Target, a carrier domain-containing protein from Nitrospina sp.: MSNVEIDREKIVSELIHFFQTEFPNPGIELTRTSDLPSLFLIDSLRVLTTVIHLEQQFGISLVESDINADIFQNIESLTNFVLTKLSTT

Starting binder: NNLSKSEIFEIIMSIAKRGFSLYKKLMKELILRSLEEEEEEEEEEEEEEEEKKIIREVKKEVKKDEEFLLALLN

Backbone model:
Amino acid sequence: MSNVEIDREKIVSELIHFFQTEFPNPGIELTRTSDLPSLFLIDSLRVLTTVIHLEQQFGISLVESDINADIFQNIESLTNFVLTKLSTT
Amino acid sequence: NNLSKSEIFEIIMSIAKRGFSLYKKLMKELILRSLEEEEEEEEEEEEEEEEKKIIREVKKEVKKDEEFLLALLN
């Protein structure tokens, strides 16, 4: 099992924990493919909070063009984005 | 008022993007001020308080912006 795949599982776990603790949504099972826009990212304050958390938790730097709807669709797209940023930092 | 879920999310993202730009601007100004104060080091606790103040300020502006845009759509 590669280090990238171990890092992926850790990132997934940390993101799920973040959404469950910062934006409680009882009765929802959050998975990699759960629809974040409808379940968690329902307003701009939540998106901003998430973006700031990504920088702080993972030590990555985001720019304006990174804040787009495709990246924030689900845990899987966020994880892929974080992995990409870590590999280019 | 006939906006799809994806169109609403695009508006949400646009507002968050502007808020993030303001956040980065204010954080950059904080860092530059710290560098200009030679030999003076901020305590980690004081730096964290300034960052939290910046985050609160940016969240206020994002909230106002969202309320304004939603009012225009009605």
């Amino acid at each position: 099992m590669s280090n990238v795949e171990i890092d992926r599982e850790k990132i997934v776990s940390e993101l799920i924990h973040f959404f469950q603790t910062e934006f409680p949504n009882p009765g929802i099972e959050l998975t990699r493919t759960s629809d974040l826009p409808s379940l968690f990212l329902i307003d701009s304050l939540r998106v901003l909070t998430t973006v700031i958390h990504l920088e702080q938790q993972f030590g990555i730097s985001l720019v304006e063009s990174d804040i787009n709807a495709d990246i924030f669709q689900n845990i899987e797209s966020l994880t892929n984005f974080v992995l990409t940023k870590l590999s280019t930092t | 008022n006939n906006l799809s879920k994806s169109e609403i999310f695009e508006i949400i993202m646009s507002i968050a993007k502007r808020g993030f730009s303001l956040y980065k601007k204010l954080m950059k100004e904080l860092i530059l001020r710290s560098l200009e104060e030679e030999e003076e080091e901020e305590e980690e606790e004081e730096e964290e308080e300034e960052e939290k103040k910046i985050i609160r300020e940016v969240k206020k502006e994002v909230k106002k912006d969202e309320e304004f845009l939603l009012a225009l759509l009605n």

All structures and binding outcomes here are computed predictions, not measurements.

## Round 1

The binder receives p.Phe9Trp, p.Ile12His and p.Glu36Ala in helix 1 and p.Glu66Gln in helix 2. Phe9 packs against target Pro37, Leu41, Ala69 and Phe72. Ile12 and Glu66 lie against target Asp43 and hydrogen-bond to Ser44, while Glu36 has no steady contact.

Predicted affinity increases, and all four substitutions carry forward. Trp9 trades target Phe72 for Val47, and His12 adds hydrogen bonds to Ser44. Gln66 bonds to target Asp43 and the backbone of Ser44 and Leu45. Replacing an acid beside Asp43 with a neutral amide plausibly helps, though no substitution is isolated.

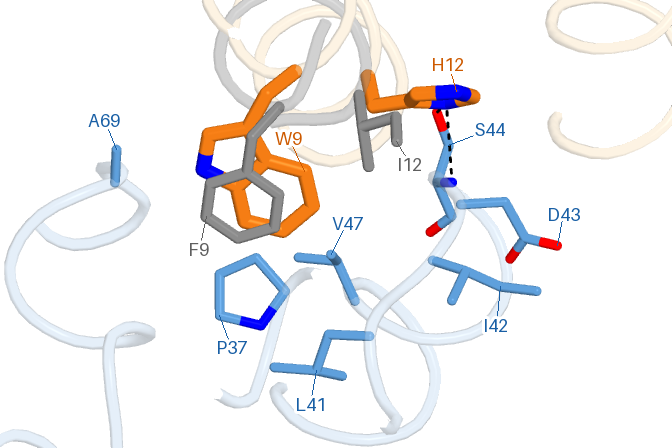
Binder p.Phe9Trp and p.Ile12His near target Pro37, Leu41, Asp43 and Ser44, with old side chains gray, new ones orange and target residues blue. Here and below, any dashes link polar atoms that lie close in one sampled model; the text goes by what most predictions agree on, which may be fewer bonds.

## Round 2

Next come p.Lys17Arg, p.Ser21Arg and p.Ile55Thr. In helix 1, Lys17 touches target Ile67 and Ser21 hydrogen-bonds to Glu64. Ile55, in helix 2, rests on target Ile52.

The set is computed to be unfavorable. Arg17 bonds to the backbone of target Ile67 and Arg21 forms a salt bridge with Glu64, but the smaller, polar Thr55 only grazes Ile52. Lost hydrophobic packing may outweigh the polar gains.

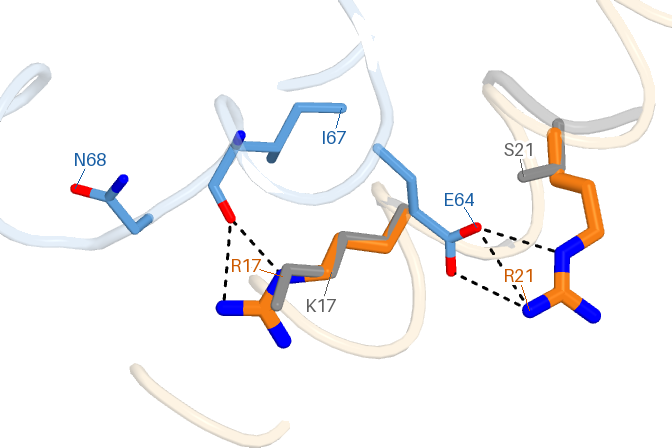
Binder p.Lys17Arg and p.Ser21Arg beside target Glu64, Ile67 and Asn68.

## Round 3

Here p.Lys17Arg and p.Ser21Arg, at the positions facing target Ile67 and Glu64, join p.Lys28Arg, at a helix 1 site without steady contact.

Predicted affinity is essentially unchanged, so the best design so far stays. Arg17 and Arg21 repeat their contacts and Arg28 makes none. This implicates Thr55 in round 2 and suggests that the salt bridge to target Glu64 adds little.

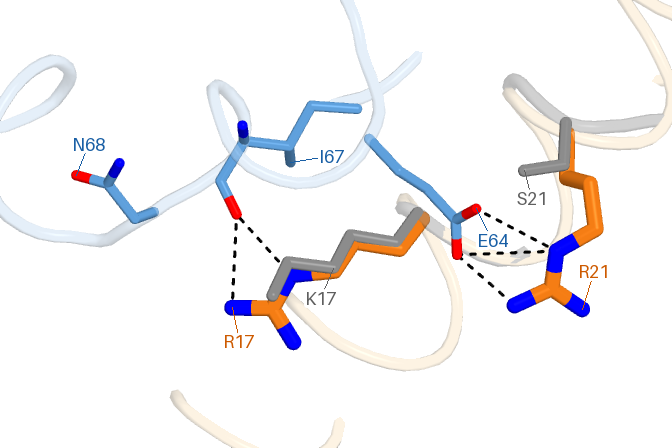
Binder p.Lys17Arg and p.Ser21Arg with target Glu64, Ile67 and Asn68.

## Round 4

This round combines p.Ala16Glu, p.Phe20Tyr, p.Lys24His and p.Val62Ile. Ala16 touches target Val47, and Phe20 sits among Leu48, Val51, Glu55, Leu62, Val63 and Ile67. Lys24 pairs with target Glu55, and binder Val62 covers target Ser44, Leu45 and Leu48.

The combination is predicted to destabilize the complex severely. No reliable binding mode emerges, so contacts cannot explain it. Forcing a charged glutamate against target Val47 is one possible cause.

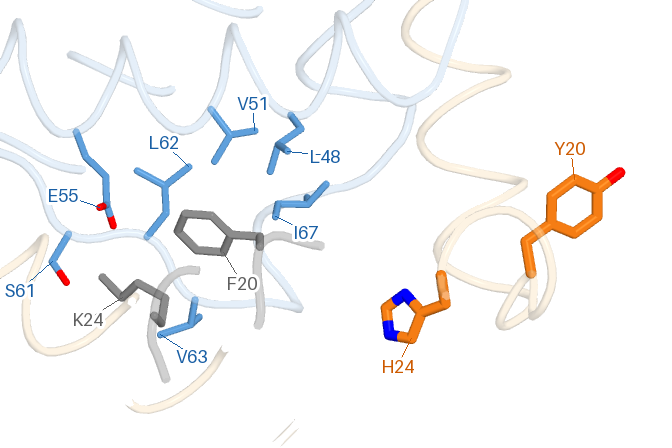
Binder p.Phe20Tyr and p.Lys24His, overlaid on the earlier design's pose, near target Val51, Glu55 and Leu62.

## Round 5

The substitutions are p.Trp9Phe, p.Lys17Leu, p.Gly19Arg and p.Gln66Glu. Trp9 contacts target Pro37, Leu41, Val47 and Ala69, Lys17 touches Ile67, and Gly19 brushes Leu48. Gln66 bonds to target Asp43 and the adjoining backbone.

Predicted affinity is lower than for the best design so far. Phe9 adds target Phe72, while Leu17 and Arg19 keep their predecessors' contacts. Glu66 loses the hydrogen bonds and puts a negative charge beside target Asp43, the likeliest cost.

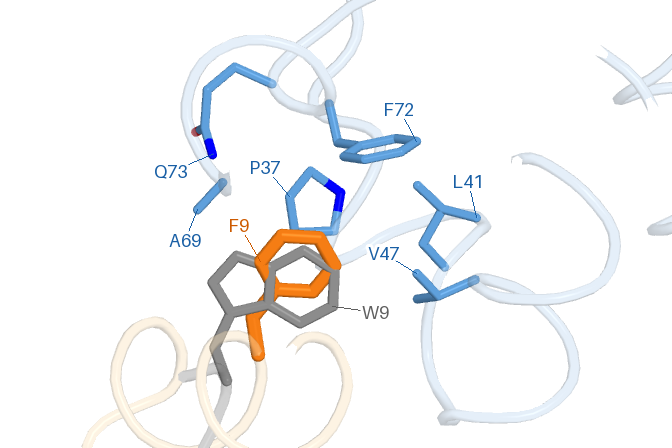
Binder p.Trp9Phe among target Pro37, Leu41, Val47, Ala69 and Phe72.

## Round 6

The binder takes p.His12Phe, p.Ile31Arg, p.Ser34Arg and p.Glu47Leu. Of the old residues, only His12 steadily engages the target, at Asp43 and Ser44.

The set is computed to be neutral and is not kept. Phe12 preserves the packing and its own backbone's bond to target Ser44, and the other three stay off the interface. Histidine's additional hydrogen bonds appear dispensable.

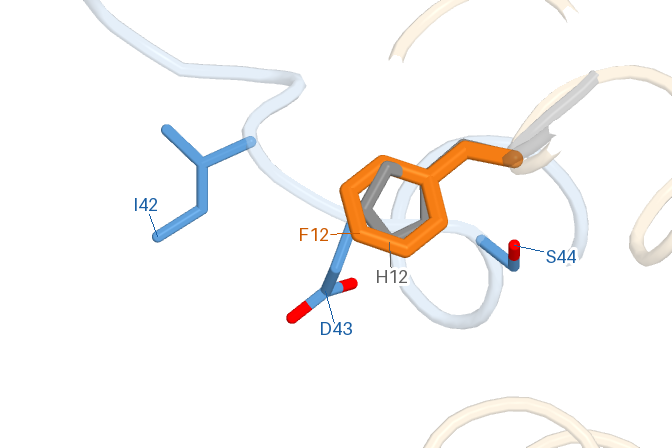
Binder p.His12Phe beside target Ile42, Asp43 and Ser44.

## Round 7

This variant carries p.Glu10Arg, p.Lys17Tyr, p.Tyr23Thr and p.Ile55Leu. Glu10 skims target Ala69 and Lys17 meets Ile67, while Tyr23 and Ile55 both lean on target Ile52.

Predicted affinity decreases sharply. The model cannot place the binder with confidence, leaving the cause open. Altering both residues that cover target Ile52 may disrupt that hydrophobic contact.

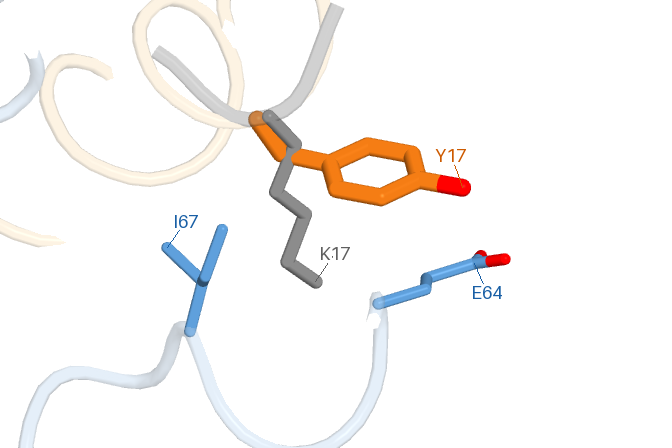
Binder p.Lys17Tyr near target Glu64 and Ile67.

## Round 8

Round 8 introduces p.Lys17Asn, p.Phe20His and p.Gln66Lys. Lys17 touches target Ile67, Phe20 fills the hydrophobic patch around Val51, and Gln66 bonds to Asp43 and the Ser44–Leu45 backbone.

The result is computed to be strongly unfavorable. Asn17 bonds to the backbone of target Ile67, and His20 bonds to Glu55 but loses Leu48 and Val63. Lys66 forms a salt bridge with target Asp43 yet gives up the backbone bonds, and binder His12 loses bonds to Ser44. The new polar pairings apparently cannot replace the lost packing and backbone recognition.

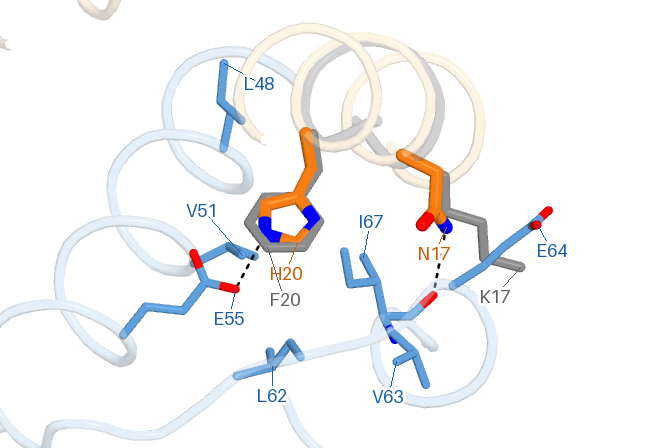
Binder p.Phe20His and p.Lys17Asn facing target Val51, Glu55, Glu64 and Ile67.

## Round 9

The next set is p.Lys17Glu, p.Tyr23Ile and p.Gln66Met. The old residues contact target Ile67, Ile52 and the Asp43–Leu45 stretch, respectively.

Predicted affinity is much lower. Ile23 adds target Leu48, but Glu17 brings like charge close to Glu64, and Met66 packs without hydrogen bonding. Repulsion and lost bonds may both contribute.

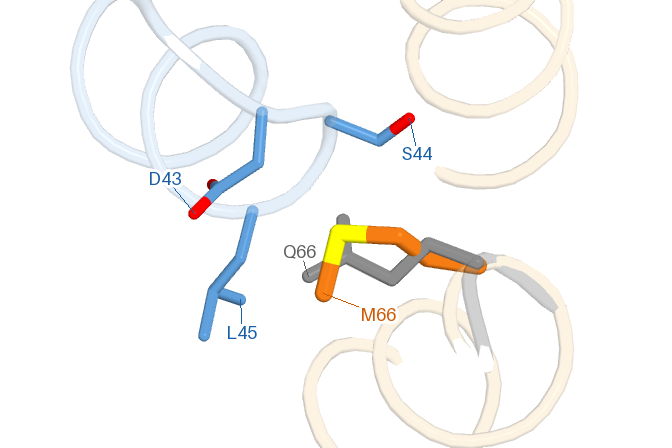
Binder p.Gln66Met beside target Asp43, Ser44 and Leu45.

## Round 10

Now p.Arg18His, p.Phe20Leu, p.Val62Ile and p.Gln66Leu are combined. Arg18 has no steady partner, and Phe20 occupies the patch around target Val51. Binder Val62 and Gln66 both meet target Ser44 and Leu45.

These substitutions are predicted to destabilize the complex greatly. His18 stays clear, Leu20 loses target Leu48 and Glu55, Ile62 loses Ser44, and Leu66 makes only glancing contact. Hydrophobicity alone seems insufficient: position 20 may need a broad ring, and position 66 a hydrogen-bonding tip.

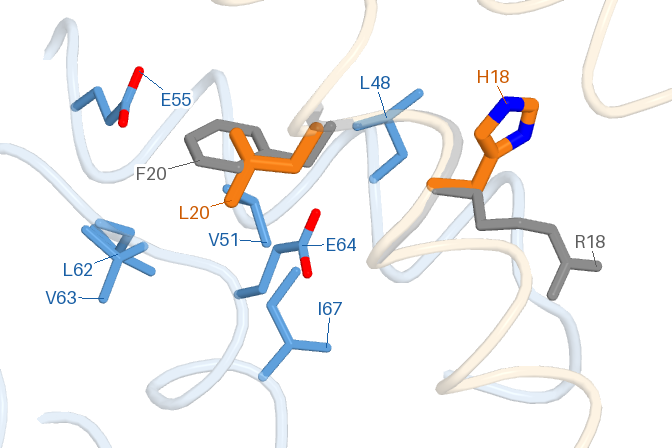
Binder p.Phe20Leu and p.Arg18His with target Leu48, Val51, Leu62 and Ile67.

## Round 11

The round tests p.Phe20Tyr, p.Ser21Asp, p.Lys59Tyr and p.Gln66Tyr. Phe20 lies in the patch around target Val51, and Ser21 bonds to Glu64. In helix 2, Lys59 touches target Leu45 and Thr49, and Gln66 bonds along Asp43–Leu45.

A large decrease in predicted affinity follows. Tyr20 bonds to target Glu55 and the Leu62 backbone but loses Leu48 and Val63, and binder Lys24 loses its salt bridge. Asp21 disengages, Tyr59 bonds to target Thr49, and Tyr66 only packs. The hydroxyl at position 20 may pull the ring from its seat, though the lost bonds at position 66 could matter as much.

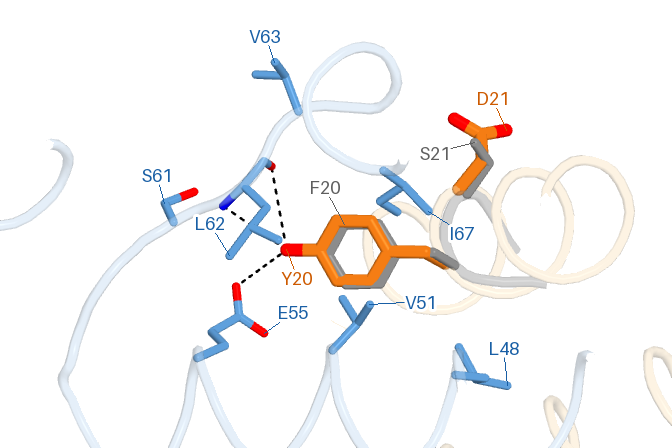
Binder p.Phe20Tyr and p.Ser21Asp near target Val51, Glu55, Leu62 and Ile67.

## Round 12

The substitutions here are p.Met13Leu, p.Leu32Ala and p.Leu70Glu. Met13, in helix 1, packs against target Val47, Ile67, Asn68 and Phe72. Neither leucine has steady target contact.

The trio is predicted to stabilize the complex and carries forward into the new best design so far. Leu13 keeps target Val47 and Asn68, gains Ala69, and loses Ile67 and Phe72, while Ala32 and Glu70 stay off the interface. The less flexible leucine may fit better, but the contacts do not clearly explain the gain.

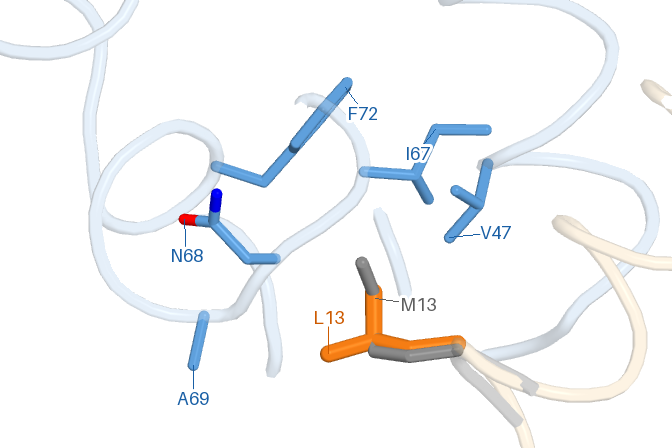
Binder p.Met13Leu among target Val47, Ile67, Asn68, Ala69 and Phe72.

## Round 13

With p.Trp9Phe, p.His12Ile and p.Gln66Glu, three starting residues return. Trp9 contacts target Pro37, Leu41 and Val47, while His12 and Gln66 pack on Asp43 and bond to Ser44, with Gln66 also bonding to the Leu45 backbone.

Predicted affinity is far lower. Phe9 exchanges target Val47 for Ala69 and Phe72, and Ile12 keeps only its backbone bond to Ser44. Glu66 loses the bond to target Leu45 and again sits near Asp43. As in round 5, repulsion is a plausible cause, though p.Trp9Phe is also present both times.

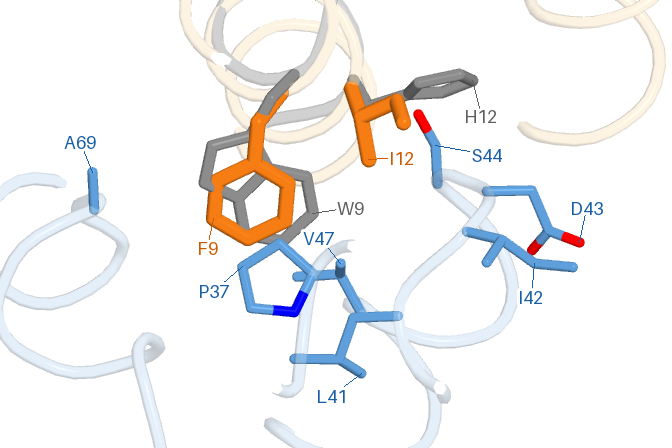
Binder p.Trp9Phe and p.His12Ile near target Pro37, Leu41, Asp43 and Ser44.

## Round 14

Helix 1 receives p.Glu10Lys, p.Leu13Tyr, p.Ser21Asp and p.Tyr23His. Glu10 grazes target Ala69, and Leu13 contacts Val47, Asn68 and Ala69. Ser21 bonds to target Glu64, and Tyr23 covers Ile52.

This is computed to be highly unfavorable. Lys10 has no steady partner, Tyr13 adds target Ile67, and His23 still touches Ile52. Asp21 places an acid beside target Glu64, and binder Lys24 loses its salt bridge to Glu55. Poorer charge matching may be responsible, perhaps alongside tyrosine's bulk at position 13.

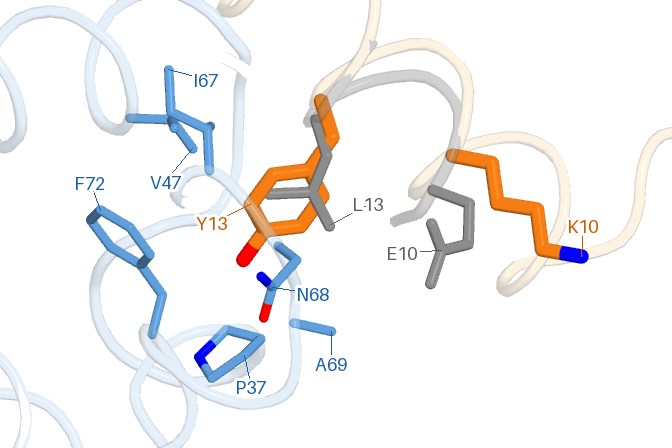
Binder p.Leu13Tyr and p.Glu10Lys near target Val47, Ile67, Asn68 and Ala69.

## Round 15

This variant has p.Trp9Gln, p.Leu13Thr, p.Phe20Ile and p.Tyr23Ile. Trp9 and Leu13 share target Val47, Phe20 covers the patch around Val51, and Tyr23 meets Ile52.

Predicted affinity decreases steeply. No dependable bound structure is found, so there are no contacts to interpret. Shrinking all these side chains at once probably removes too much hydrophobic surface.

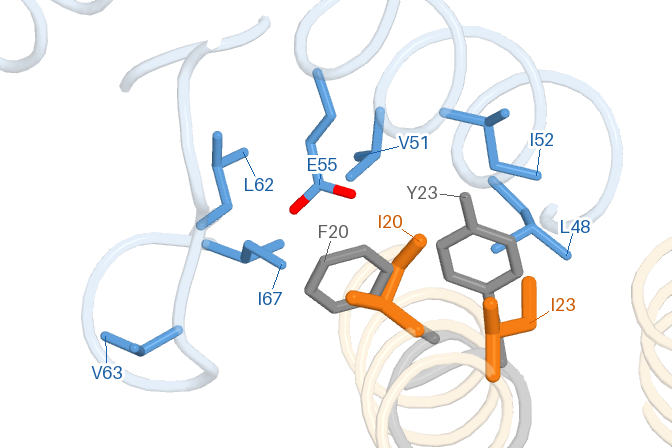
Binder p.Phe20Ile and p.Tyr23Ile with target Leu48, Val51, Ile52 and Leu62.

## Round 16

The binder takes p.His12Arg, p.Lys17Arg and p.Val58Ala. His12 engages target Asp43 and Ser44, Lys17 touches Ile67, and Val58, in helix 2, packs on Leu48.

The set is predicted to destabilize the complex. Arg12 bonds to the backbone of target Pro37, Leu41 and Ile42, Arg17 bonds to that of Ile67, and Ala58 scarcely reaches Leu48. Since Arg17 is tolerated in round 3, the cost more likely comes from confining a charge at position 12 or shrinking position 58.

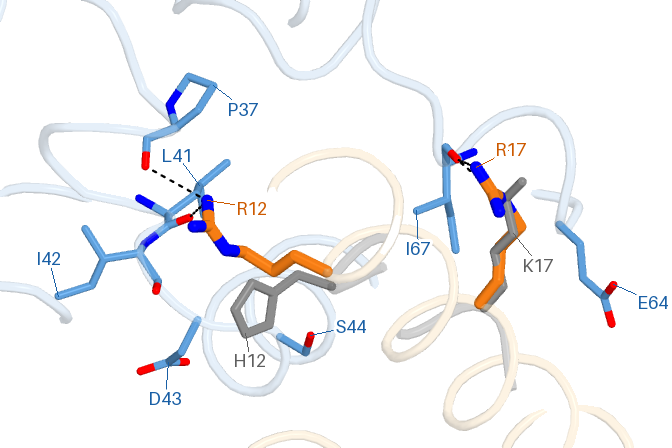
Binder p.His12Arg and p.Lys17Arg near target Ile42, Asp43, Ser44, Glu64 and Ile67.

## Round 17

The substitutions are p.Trp9Ile, p.Phe20Ser, p.Lys59Gln and p.Gln66His. Trp9 lies on target Pro37, Leu41 and Val47, and Phe20 in the patch around Val51. Lys59 touches target Leu45, and Gln66 bonds to the Ser44–Leu45 backbone.

Predicted affinity is again far lower. The binder's placement is too uncertain to yield contacts, but serine is probably too small and polar to replace Phe20.

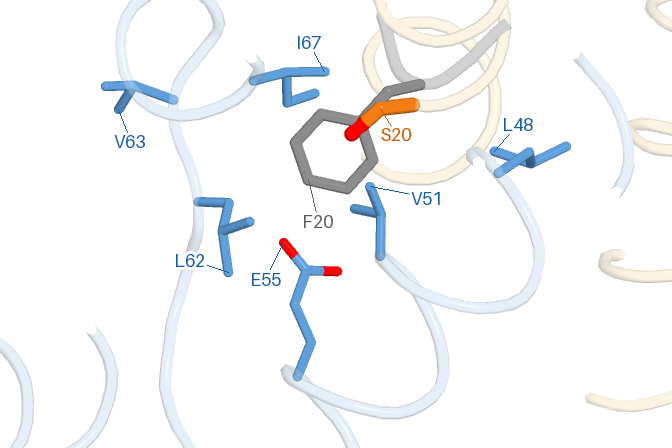
Binder p.Phe20Ser facing target Leu48, Val51, Leu62, Val63 and Ile67.

## The resulting design

The best design overall comes from round 12 and carries p.Phe9Trp, p.Ile12His, p.Met13Leu, p.Leu32Ala, p.Glu36Ala, p.Glu66Gln and p.Leu70Glu. Its predicted affinity is far higher than the starting binder's, and its interface is modelled with confidence.

Final binder: NNLSKSEIWEIHLSIAKRGFSLYKKLMKELIARSLAEEEEEEEEEEEEEEEKKIIREVKKEVKKDQEFLEALLN

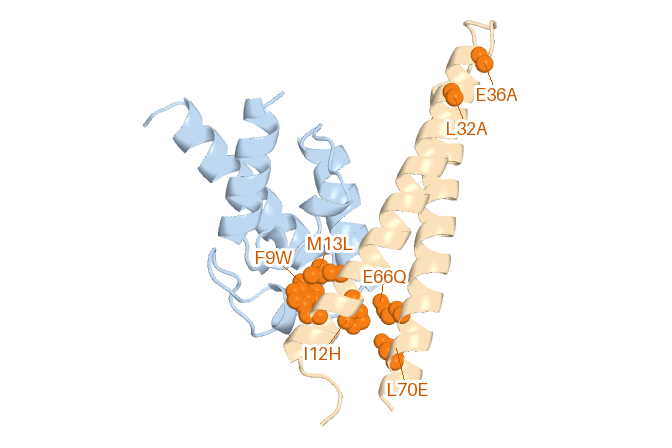
The final complex, with the target pale blue, the binder pale orange and side chains that differ from the start as orange spheres.

## What this target wants

The predictions favor a hydrophobic face on binder helix 1: Trp9, Leu13 and a small Ala16 against target Val47, and Phe20 in the patch formed by Leu48, Val51, Leu62, Val63 and Ile67. Binder Tyr23 and Ile55 cover target Ile52, while Val58 and Val62 cover Leu48. Every variant replacing Phe20 is computed to be strongly unfavorable, although each also changes other positions.

At target Asp43–Leu45, the predictions favor a neutral Gln66 that hydrogen-bonds to the backbone, with histidine or phenylalanine at binder position 12. Binder Lys24 complements target Glu55, and positions 17 and 21 accept either the lysine and serine or a pair of arginines.

The predictions disfavor acids at binder positions 17, 21 and 66, near target Glu64 and Asp43, and smaller or more polar residues at the hydrophobic contacts. Extra salt bridges and hydrogen bonds are not expected to compensate for lost packing.